# Editing a minibinder against an ADP-ribosylglycohydrolase family protein

The target is a bacterial ADP-ribosylglycohydrolase family protein.

Target sequence: MGQQRKGMKEGGSEEIFFKKVLGCLAMVAVGDALGMPAHDMTPEEIRARFGGPLRAFHPPFKDSRVHAGMKAGQVTDDTGLTLSLAKAYTENGGKVTPLLVSRYITDWVEGATQAGLGTMIGMSTRQAVRAIQNGADPSKLCHQEKNPMIGATNGGAMKIAPVGLVHPGDMEAVVRDTITVCLPTHGTQTAIAAASAIAAGVSEALSPHAHVFSVIEAVLRGAQRGEREGGRIARRVPLPSVPERIKLAISIVLTSSSILETTRRLSEIVGTGLPAYESVPTAIGIFLACHGDPKKCVITGANIGNDTDTIASMAGALSGALKGFDHVPQEWFQTVEHVNGLNLKATAESLVMLSRRMG

Starting binder sequence: DRNRDRFEYLLKGMLARFRYLPKEDEDGEWPPFTDKDEDRFKKMFRKFFDWNGDDDFSESFDRFLRLFFRFMDRAYRRNRR

Backbone model:
């Protein structure tokens, strides 16, 4: 049998690895829940409606277009699909295919729709699930789409953390599996580059030697490889290069003189919307600007405007993986688990056991 | 070289801001950026560009970031306890 090559050095190393896996999952959920009530608002609207920066879980306002009726601390499809992908991995011995992934996505979407939560599901996912339910091949469906924006949203990147968690330090496996996971709903070079960036960042963050800049380097390399390989396998679309947009976000952070200037410029120049080439580079910029601190990352993401739950969730994934569970605000973690009926510790244990067998 | 001049202006701006940004709002693990670290980075940066006259800004910026990431990795290793 092959040698275990990642995260298997010592007993203390094992506990650190588990805390990083759990930290990632926890901050995906915390970021999602924290950003949820601010969705579709400008930074000015957020401050006005919440009476200052959003720094705690809050129910959405009754006029929320997609989240009305949800509770404070409730998560969205960001967390739901992330955990569905983790389940796909753990239930299938670490092997994923477009068909397998599409089944888990479809099951989640059907369940959410039956629960009255269908409005949170983005058009790219909704359209792909409908086609798959009508017999489309999940591995080839992307090539039938003509609208450049369908399949180029952040819906691939928002759920991708488990790919990084099961492939610590393995860029080749991260990019390979990211393409597989994205093909059913987000089969564009744009979405694959963005998802590969997040997964590669999470993968590097699991190293006990990782730091903010090693994560950023892995993010950039993952985006570059994902764009190249995704462009060969999936649909090519005439949209901005995600690696170039990530470099733009990095330059903004490194040349800004304050966090306020940084977040204003990320929002105005890079963007905070559903396009993967906006929100994903912005989330990476937030991670860098906040020095990888999980609490700062999710608060900053929740207040930056527009697609706040997803931006906070992705910045949370990177920072939670880097800093580990000891840096997760415990009251926020407990609230999110209670409100949503989650057992993220069990999920993390299953992913860690799987990662050892795959290594 | 035109790219060298562009990056020297950028470098001055970044080093000035980088020196202050992590110190004032730092809640993280950024290593201290001393005058000696600045001199090391400037020397490494100039030597890297002296071997290549690439006019493509995107490629030059990618190489700049690779150099910067290597420098920061060494700085983190020097400050590890």
């Amino acid at each position: 049998m092959g040698q275990q090559r990642k995260g298997m050095k010592e007993g203390g190393s094992e506990e650190i690895f588990f805390k990083k896996v759990l930290g990632c999952l926890a901050m995906v959920a915390v970021g999602d829940a924290l950003g949820m009530p601010a969705h579709d608002m400008t930074p000015e609207e957020i401050r006005a409606r919440f009476g200052g920066p959003l720094r705690a879980f809050h129910p959405p306002f009754k006029d929320s277009r997609v989240h009305a009726g949800m509770k404070a601390g409730q998560v969205t499809d960001d967390t739901g699909l992330t955990l569905s992908l983790a389940k796909a991995y753990t239930e299938n011995g670490g092997k994923v295919t477009p068909l397998l992934v599409s089944r888990y996505i479809t099951d989640w979407v059907e369940g959410a729709t039956q629960a009255g939560l269908g409005t949170m599901i983005g058009m790219s996912t909704r359209q792909a699930v409908r086609a798959i339910q009508n017999g489309a091949d999940p591995s080839k469906l992307c090539h039938q789409e003509k609208n450049p924006m369908i399949g180029a949203t952040n819906g691939g990147a928002m759920k991708i953390a488990p790919v990084g968690l099961v492939h610590p330090g393995d860029m080749e496996a991260v990019v390979r599996d990211t393409i597989t996971v994205c093909l059913p709903t987000h089969g564009t070079q744009t979405a694959i580059a963005a998802a590969s960036a997040i997964a590669a960042g999470v993968s590097e963050a699991l190293s006990p030697h990782a730091h903010v800049f090693s994560v950023i380097e892995a993010v950039l390399r993952g985006a570059q490889r994902g764009e190249r390989e995704g462009g060969r396998i999936a649909r090519r679309v005439p949209l901005p290069s995600v690696p170039e947009r990530i470099k733009l976000a990095i330059s903004i952070v490194l040349t800004s003189s304050s966090i306020l200037e940084t977040t204003r410029r990320l929002s105005e120049i890079v963007g905070t919307g559903l396009p993967a080439y906006e929100s994903v580079p912005t989330a990476i910029g937030i991670f860098l600007a906040c020095h990888g601190d999980p609490k700062k990352c999710v608060i900053t993401g929740a207040n930056i405007g527009n697609d706040t739950d997803t931006i906070a969730s992705m910045a949370g994934a990177l920072s939670g993986a880097l800093k580990g569970f000891d840096h997760v605000p415990q009251e926020w973690f407990q609230t999110v688990e209670h409100v949503n009926g989650l057992n993220l510790k069990a999920t993390a244990e299953s992913l860690v056991m799987l990662s050892r067998r795959m290594g | 070289d035109r790219n060298r001049d562009r990056f020297e202006y950028l470098l001055k701006g970044m080093l000035a801001r980088f020196r202050y940004l992590p110190k004032e709002d730092e809640d993280g693990e950024w290593p201290p950026f001393t005058d000696k670290d600045e001199d090391r980075f400037k020397k490494m940066f100039r030597k890297f560009f002296d071997w290549n006259g690439d006019d493509d800004f995107s490629e030059s910026f990618d190489r700049f970031l690779r150099l910067f990431f290597r420098f920061m990795d060494r700085a983190y290793r020097r400050n590890r306890r």

All structures and binding outcomes here are computer predictions, not measurements.

## Round 1: Gly28 to Ser and Phe68 to Val

Binder Gly28, in a loop, grazes target His291, while Phe68, in helix 3, rests against target Phe213 and Leu254. The variant's affinity is predicted to stay about level, so the starting design remains the parent sequence.

Ser28 makes no lasting contact, and Val68 keeps Phe213 but loses Leu254. A large ring at position 68 seems dispensable in this setting.

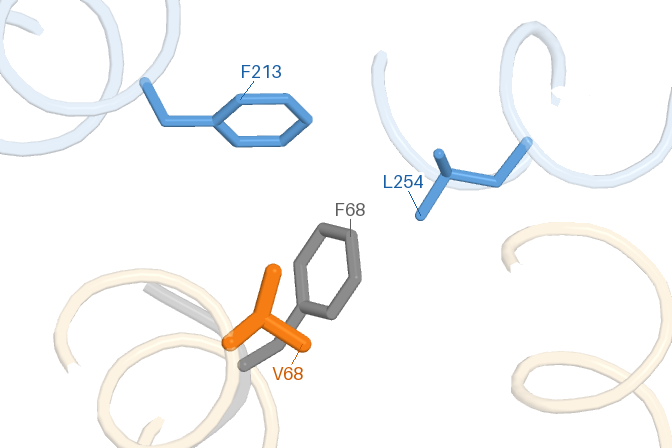
Phe68 to Val beside target Phe213 and Leu254, with the old side chain gray, the new one orange and target residues blue. Each close-up shows one of several predicted models, with close polar atoms joined by dashes; the discussion ignores those that don't recur across predictions.

## Round 2: Ala75 to Leu

Binder Ala75, in helix 3, has no stable contact with the target. With leucine, predicted affinity rises, and the edit is carried forward.

Leu75 makes no stable contact either, so contacts do not explain the gain. It may improve packing within the binder.

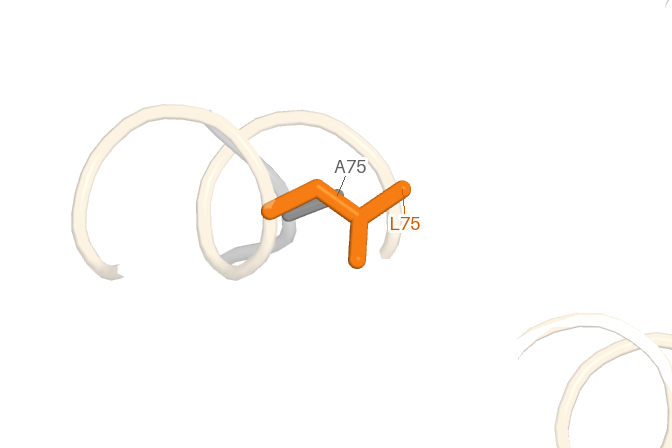
Ala75 to Leu, with no target residue near enough to draw.

## Round 3: Asp73 to Leu

Binder Asp73, in helix 3, hydrogen-bonds to target His211. Modeling suggests that the binder loses much of its affinity, and the edit is dropped.

The variant cannot be placed reliably on the target. Leucine's side chain cannot hydrogen-bond, so the edit may remove an important polar anchor.

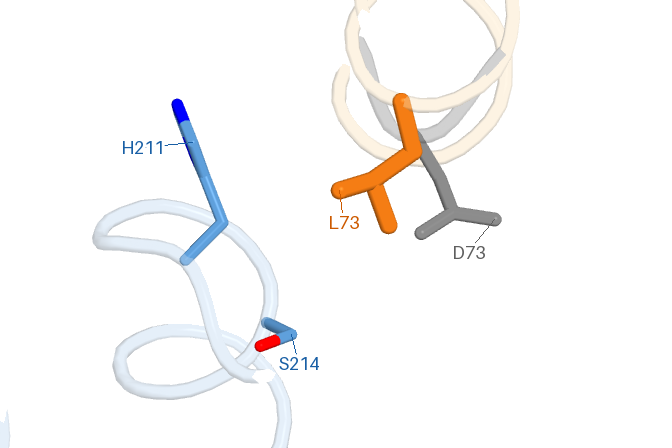
Asp73 to Leu, with target His211 and Ser214.

## Round 4: Asp25 to His and Asp62 to Tyr

Binder Asp25, in the loop, brushes target Lys296. Asp62, in helix 3, hydrogen-bonds to target Gln224 and forms a salt bridge with target Lys247. After both edits, the binder is expected to hold on more loosely than the parent sequence, and neither is kept.

His25 lies against target His291. Tyr62 keeps the hydrogen bond and contacts both old partners, but the salt bridge disappears, as does binder Leu65's contact with Lys247. Losing the charge pair is a plausible cause, though neither edit is tested alone.

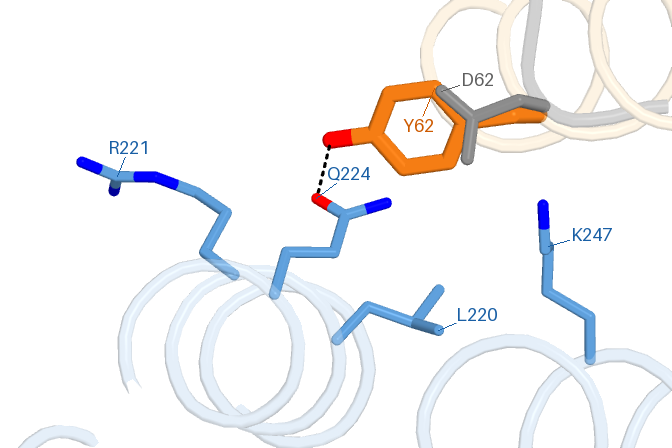
Asp62 to Tyr, with target Leu220, Arg221, Gln224 and Lys247.

## Round 5: Met72 to Tyr

Binder Met72, in helix 3, leans on target Phe213. The variant is predicted to engage the target less strongly than the parent sequence, so methionine stays.

Tyr72 reaches target His211 as well as Phe213, and binder Leu21 meets target His291. However, binder Leu65 loses target Lys247, and binder Arg80 loses target His209. The rigid, bulkier ring may disturb the seating of helix 3.

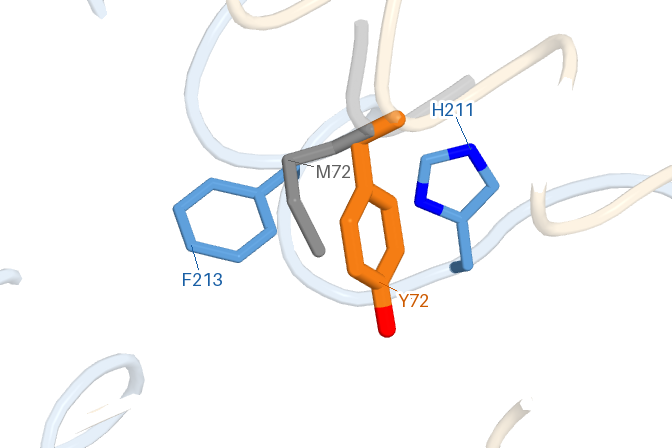
Met72 to Tyr, with target His211 and Phe213.

## Round 6: Arg17 to Phe

Binder Arg17, in helix 1, only skims target Val253, Leu254, Ser256, Ala289 and His291. The variant's computed affinity rises above that of the parent sequence, and the edit is adopted.

Phe17 settles against target Phe213, Val253 and Leu254. Binder Tyr20 now reaches target Ser257 and Ser258, and the backbone of binder Glu24 hydrogen-bonds to target Lys296. An aromatic ring probably suits this hydrophobic patch better than a charged group, which is costly to remove from water.

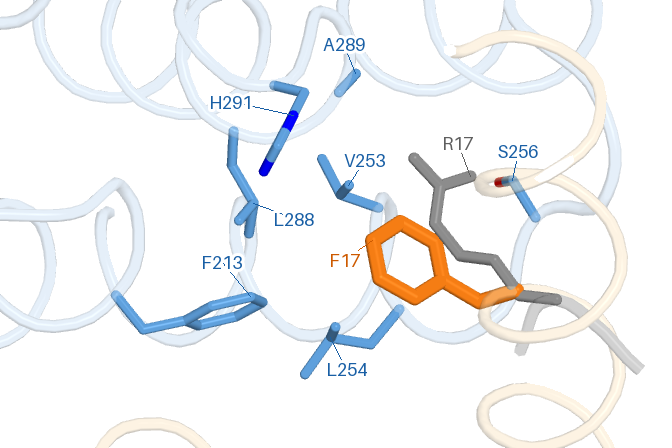
Arg17 to Phe, with target residues including Phe213, Val253 and Leu254.

## Round 7: Met72 to Ala

Binder Met72 still rests on target Phe213. With alanine, predicted affinity stays about level, and the parent sequence is unchanged.

Ala72 keeps that contact as the binder shifts. Binder Phe17 trades target Val253 for Leu288 and His291, binder Tyr9 hydrogen-bonds to the backbone of target Thr255, and binder Tyr20 leaves the target serines. Taken with round 5, this suggests that position 72 tolerates shrinking better than added bulk.

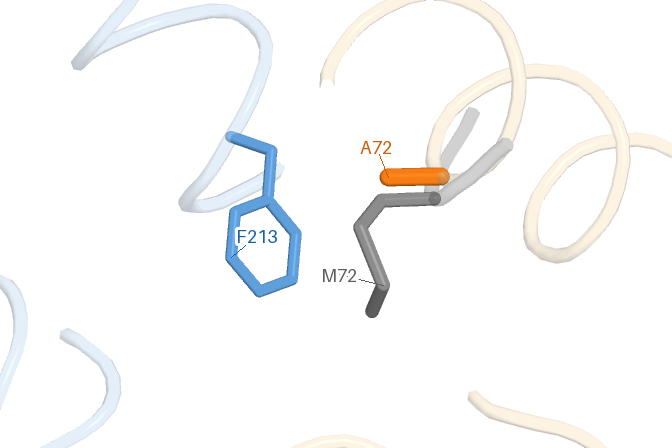
Met72 to Ala, with target Phe213.

## Round 8: Leu21 to Asn and Phe69 to Gly

Binder Leu21, in helix 1, lightly touches target Ala289, while Phe69, in helix 3, covers target Phe213, Ile216 and Glu217. Modeling suggests a large loss of affinity, and both edits are discarded.

No dependable bound structure emerges. Glycine removes the ring and tends to destabilize helices, making it the likelier cause, but the polar Asn21 could contribute.

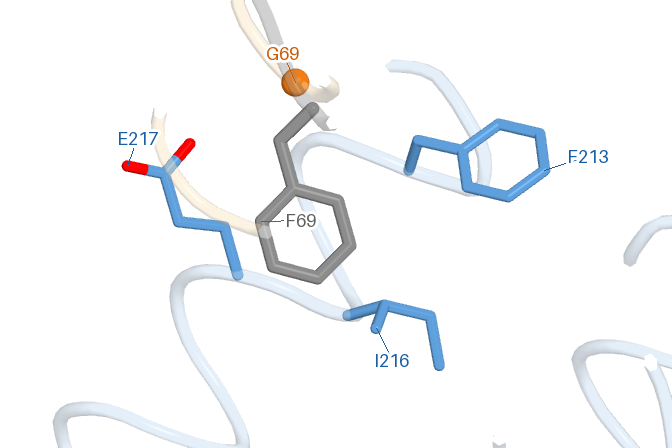
Phe69 to Gly, with target Phe213, Ile216 and Glu217.

## Round 9: Asp62 to Glu and Tyr76 to Thr

In binder helix 3, Asp62 pairs with target Lys247, while Tyr76 lies against target His211 and Phe213 and hydrogen-bonds to target His291. The edited binder is expected to hold on far more loosely than the parent sequence, which is retained.

Its placement is too uncertain to show new contacts. Glutamate preserves the charge, whereas threonine lacks tyrosine's ring and reach. That points toward position 76, although the two effects cannot be separated.

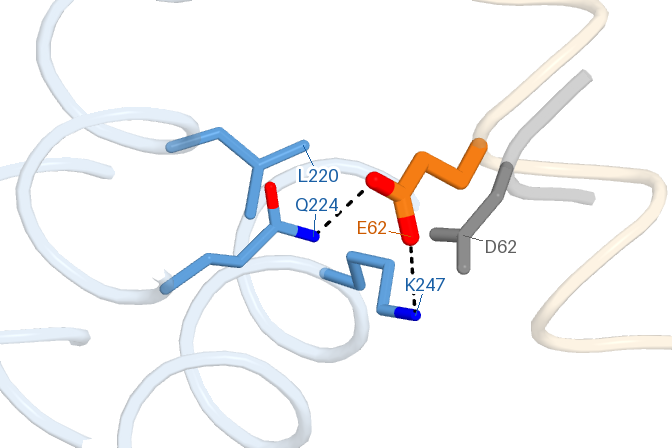
Asp62 to Glu, with target Leu220, Gln224 and Lys247.

## Round 10: Tyr20 to Ala and Phe61 to Leu

Binder Tyr20, in helix 1, contacts target Ser257 and Ser258, and Phe61, in helix 3, contacts target Lys247 and Ser251. The variant is predicted to engage the target about as strongly as the parent sequence and is not carried forward.

Ala20 just grazes target His291, and Leu61 keeps Lys247. The binder shifts, bringing its Phe17 against target Leu288 and His291 while its Trp30 leaves His291. The new contacts may offset those lost.

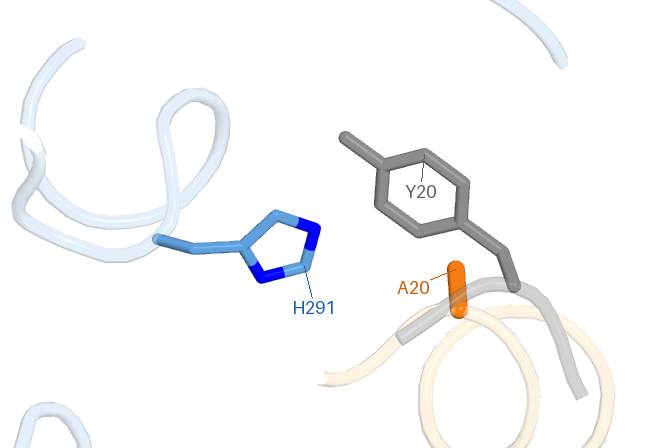
Tyr20 to Ala near target His291, with the old binder laid onto the new pose.

## Round 11: Trp30 to Phe and Pro32 to Glu

In the binder's loop, Trp30 touches target Phe213 and His291, while Pro32 has no lasting target contact. Predicted affinity rises, and both edits join the parent sequence.

Phe30 keeps only His291, and Glu32 finds no steady partner. Binder Leu21 gains contact with His291, binder Glu24 loses its backbone bond to target Lys296, and binder Asp27 no longer sits near the like-charged target Asp293. A rearranged loop may relieve repulsion, but either edit could be responsible.

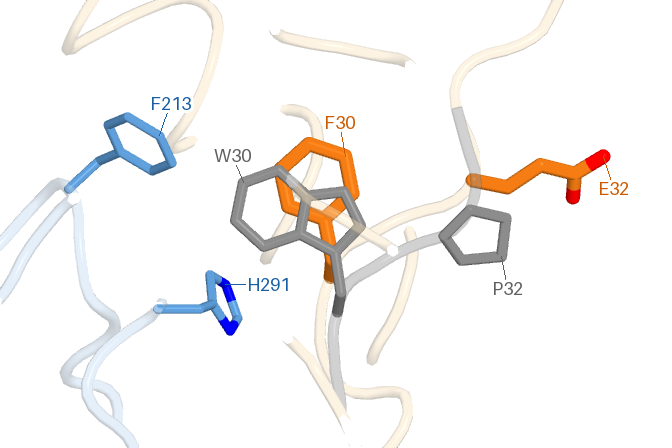
Trp30 to Phe and Pro32 to Glu, with target Phe213 and His291.

## Round 12: Glu24 to Asp

Binder Glu24, in helix 1, now rests on target Cys290 and forms a salt bridge with target Lys296. The variant's modeled affinity sinks below that of the parent sequence, so the edit is dropped.

Asp24 offers only a backbone hydrogen bond to Lys296, and binder Asp27 again approaches target Asp293. The shorter side chain apparently cannot reach far enough to preserve the packing or the salt bridge.

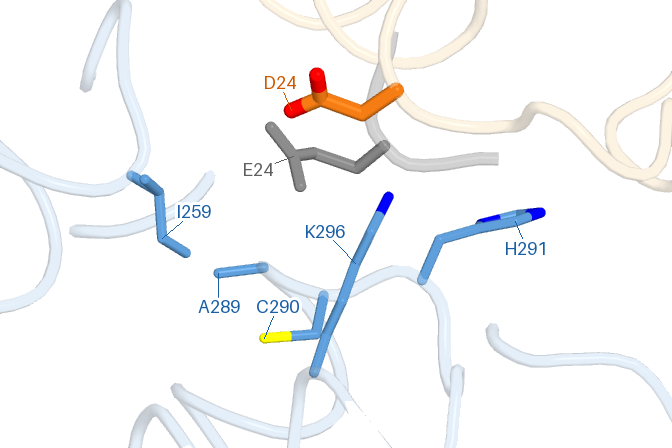
Glu24 to Asp, with target residues including Cys290 and Lys296.

## Round 13: Glu24 to Trp and Phe68 to Val

Binder Glu24 contacts target Cys290 and Lys296, and binder Phe68 contacts target Phe213 and Leu254. Modeling suggests that the binder loses affinity, and neither edit is kept.

Trp24 spreads over target Ile259, Cys290, His291 and Lys296, with hydrogen bonds to the target as well. Yet Val68 has no steady contact, binder Phe17 loses Phe213, and binder Phe61 loses target Ser251. Since Val68 is tolerated in round 1, the bulky tryptophan may be levering other residues away, though the parent sequence differs here.

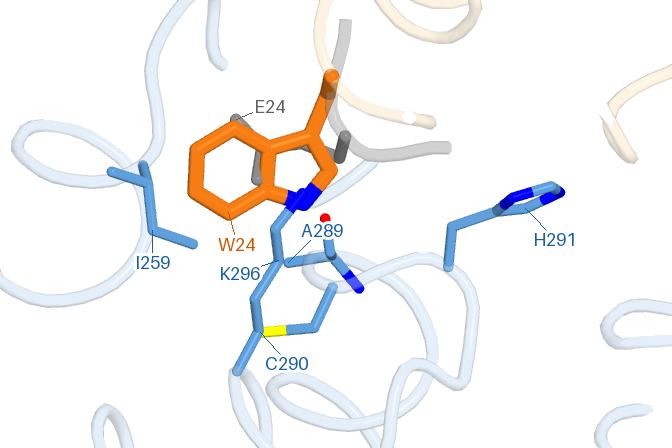
Glu24 to Trp, with target Ile259, Ala289, Cys290, His291 and Lys296.

## Round 14: Glu24 to Val and Arg66 to Thr

Binder Glu24 has the same partners, while Arg66, in helix 3, makes no stable target contact. After these edits, the binder is expected to hold on more tightly than the parent sequence, and both are adopted.

Val24 gives up the salt bridge and nestles against target Ile259, Cys290 and Lys296. Thr66 has no steady partner, but binder Asp62 regains its hydrogen bond to target Gln224. Compact nonpolar packing may explain the gain. So might removing Arg66, which lies near the like-charged target Arg221 in the starting design.

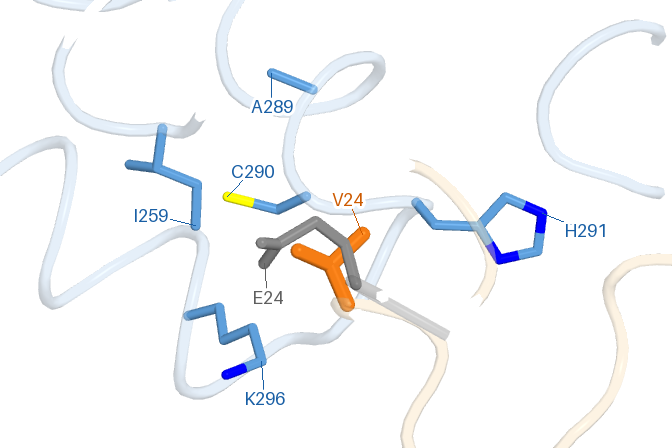
Glu24 to Val, with target residues including Ile259, Cys290 and Lys296.

## Round 15: Asp27 to Glu and Lys42 to Arg

Binder Asp27, in the loop, forms a salt bridge with target Lys323 and a hydrogen bond with target His327. Binder Lys42, in helix 2, has no lasting target contact. The variant is predicted to engage the target less strongly, so the parent sequence stands.

Glu27 merely rests against His327, and Arg42 finds no steady partner. Binder Glu29 gains packing against Lys323, but binder Val24, Asp25 and Glu26 lose interactions with the target. The longer Glu27 may misalign the loop, although Arg42 cannot be excluded.

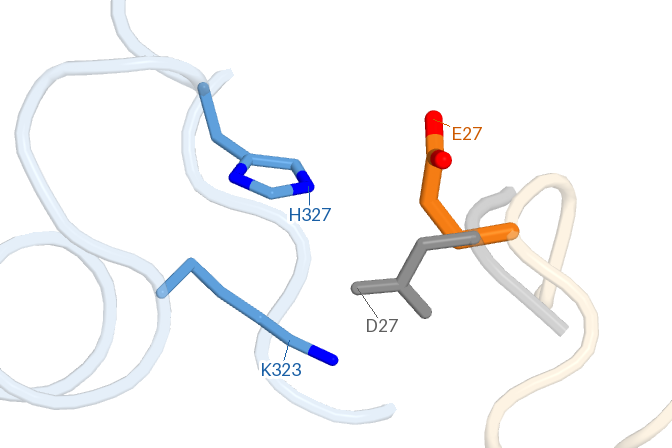
Asp27 to Glu, with target Lys323 and His327.

## The resulting design

The best design comes from round 14 and is predicted to bind far better than the start. It carries Arg17 to Phe, Glu24 to Val, Trp30 to Phe, Pro32 to Glu, Arg66 to Thr and Ala75 to Leu.

Final sequence: DRNRDRFEYLLKGMLAFFRYLPKVDEDGEFPEFTDKDEDRFKKMFRKFFDWNGDDDFSESFDRFLTLFFRFMDRLYRRNRR

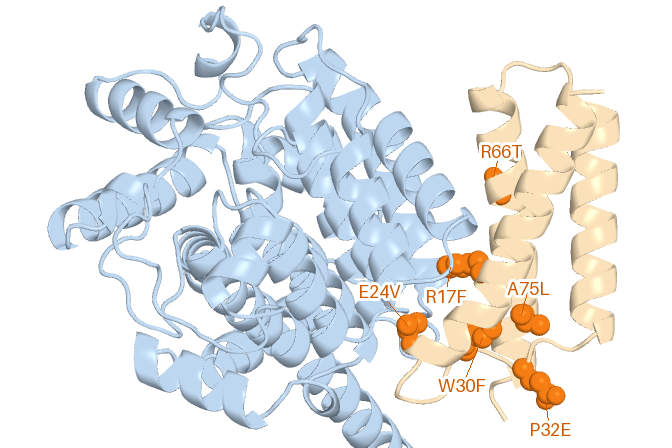
The final complex, with the target pale blue, the binder pale orange and side chains that differ from the start as orange spheres.

## What this target wants from a binder

The predictions favor hydrophobic coverage around target Phe213 and Leu254. Binder Phe17 has the clearest support, while paired edits suggest keeping the rings of Phe69 and Tyr76. Compact Val24 and the smaller aromatic Phe30 appear to suit the region around target Cys290 and His291, though each arrives with another edit. Binder Leu75 helps without steady target contact.

Around this core, the predictions favor short acidic side chains: binder Asp73 at target His211 and, less certainly, Asp62 at target Lys247 and Asp27 at target Lys323 and His327.

They disfavor leucine at binder position 73, tyrosine at 72, and aspartate or possibly tryptophan at 24. Smaller residues at 20, 61 and 72 are tolerated without gain. Added bulk deserves caution, because new local contacts can come at the expense of those elsewhere in the interface.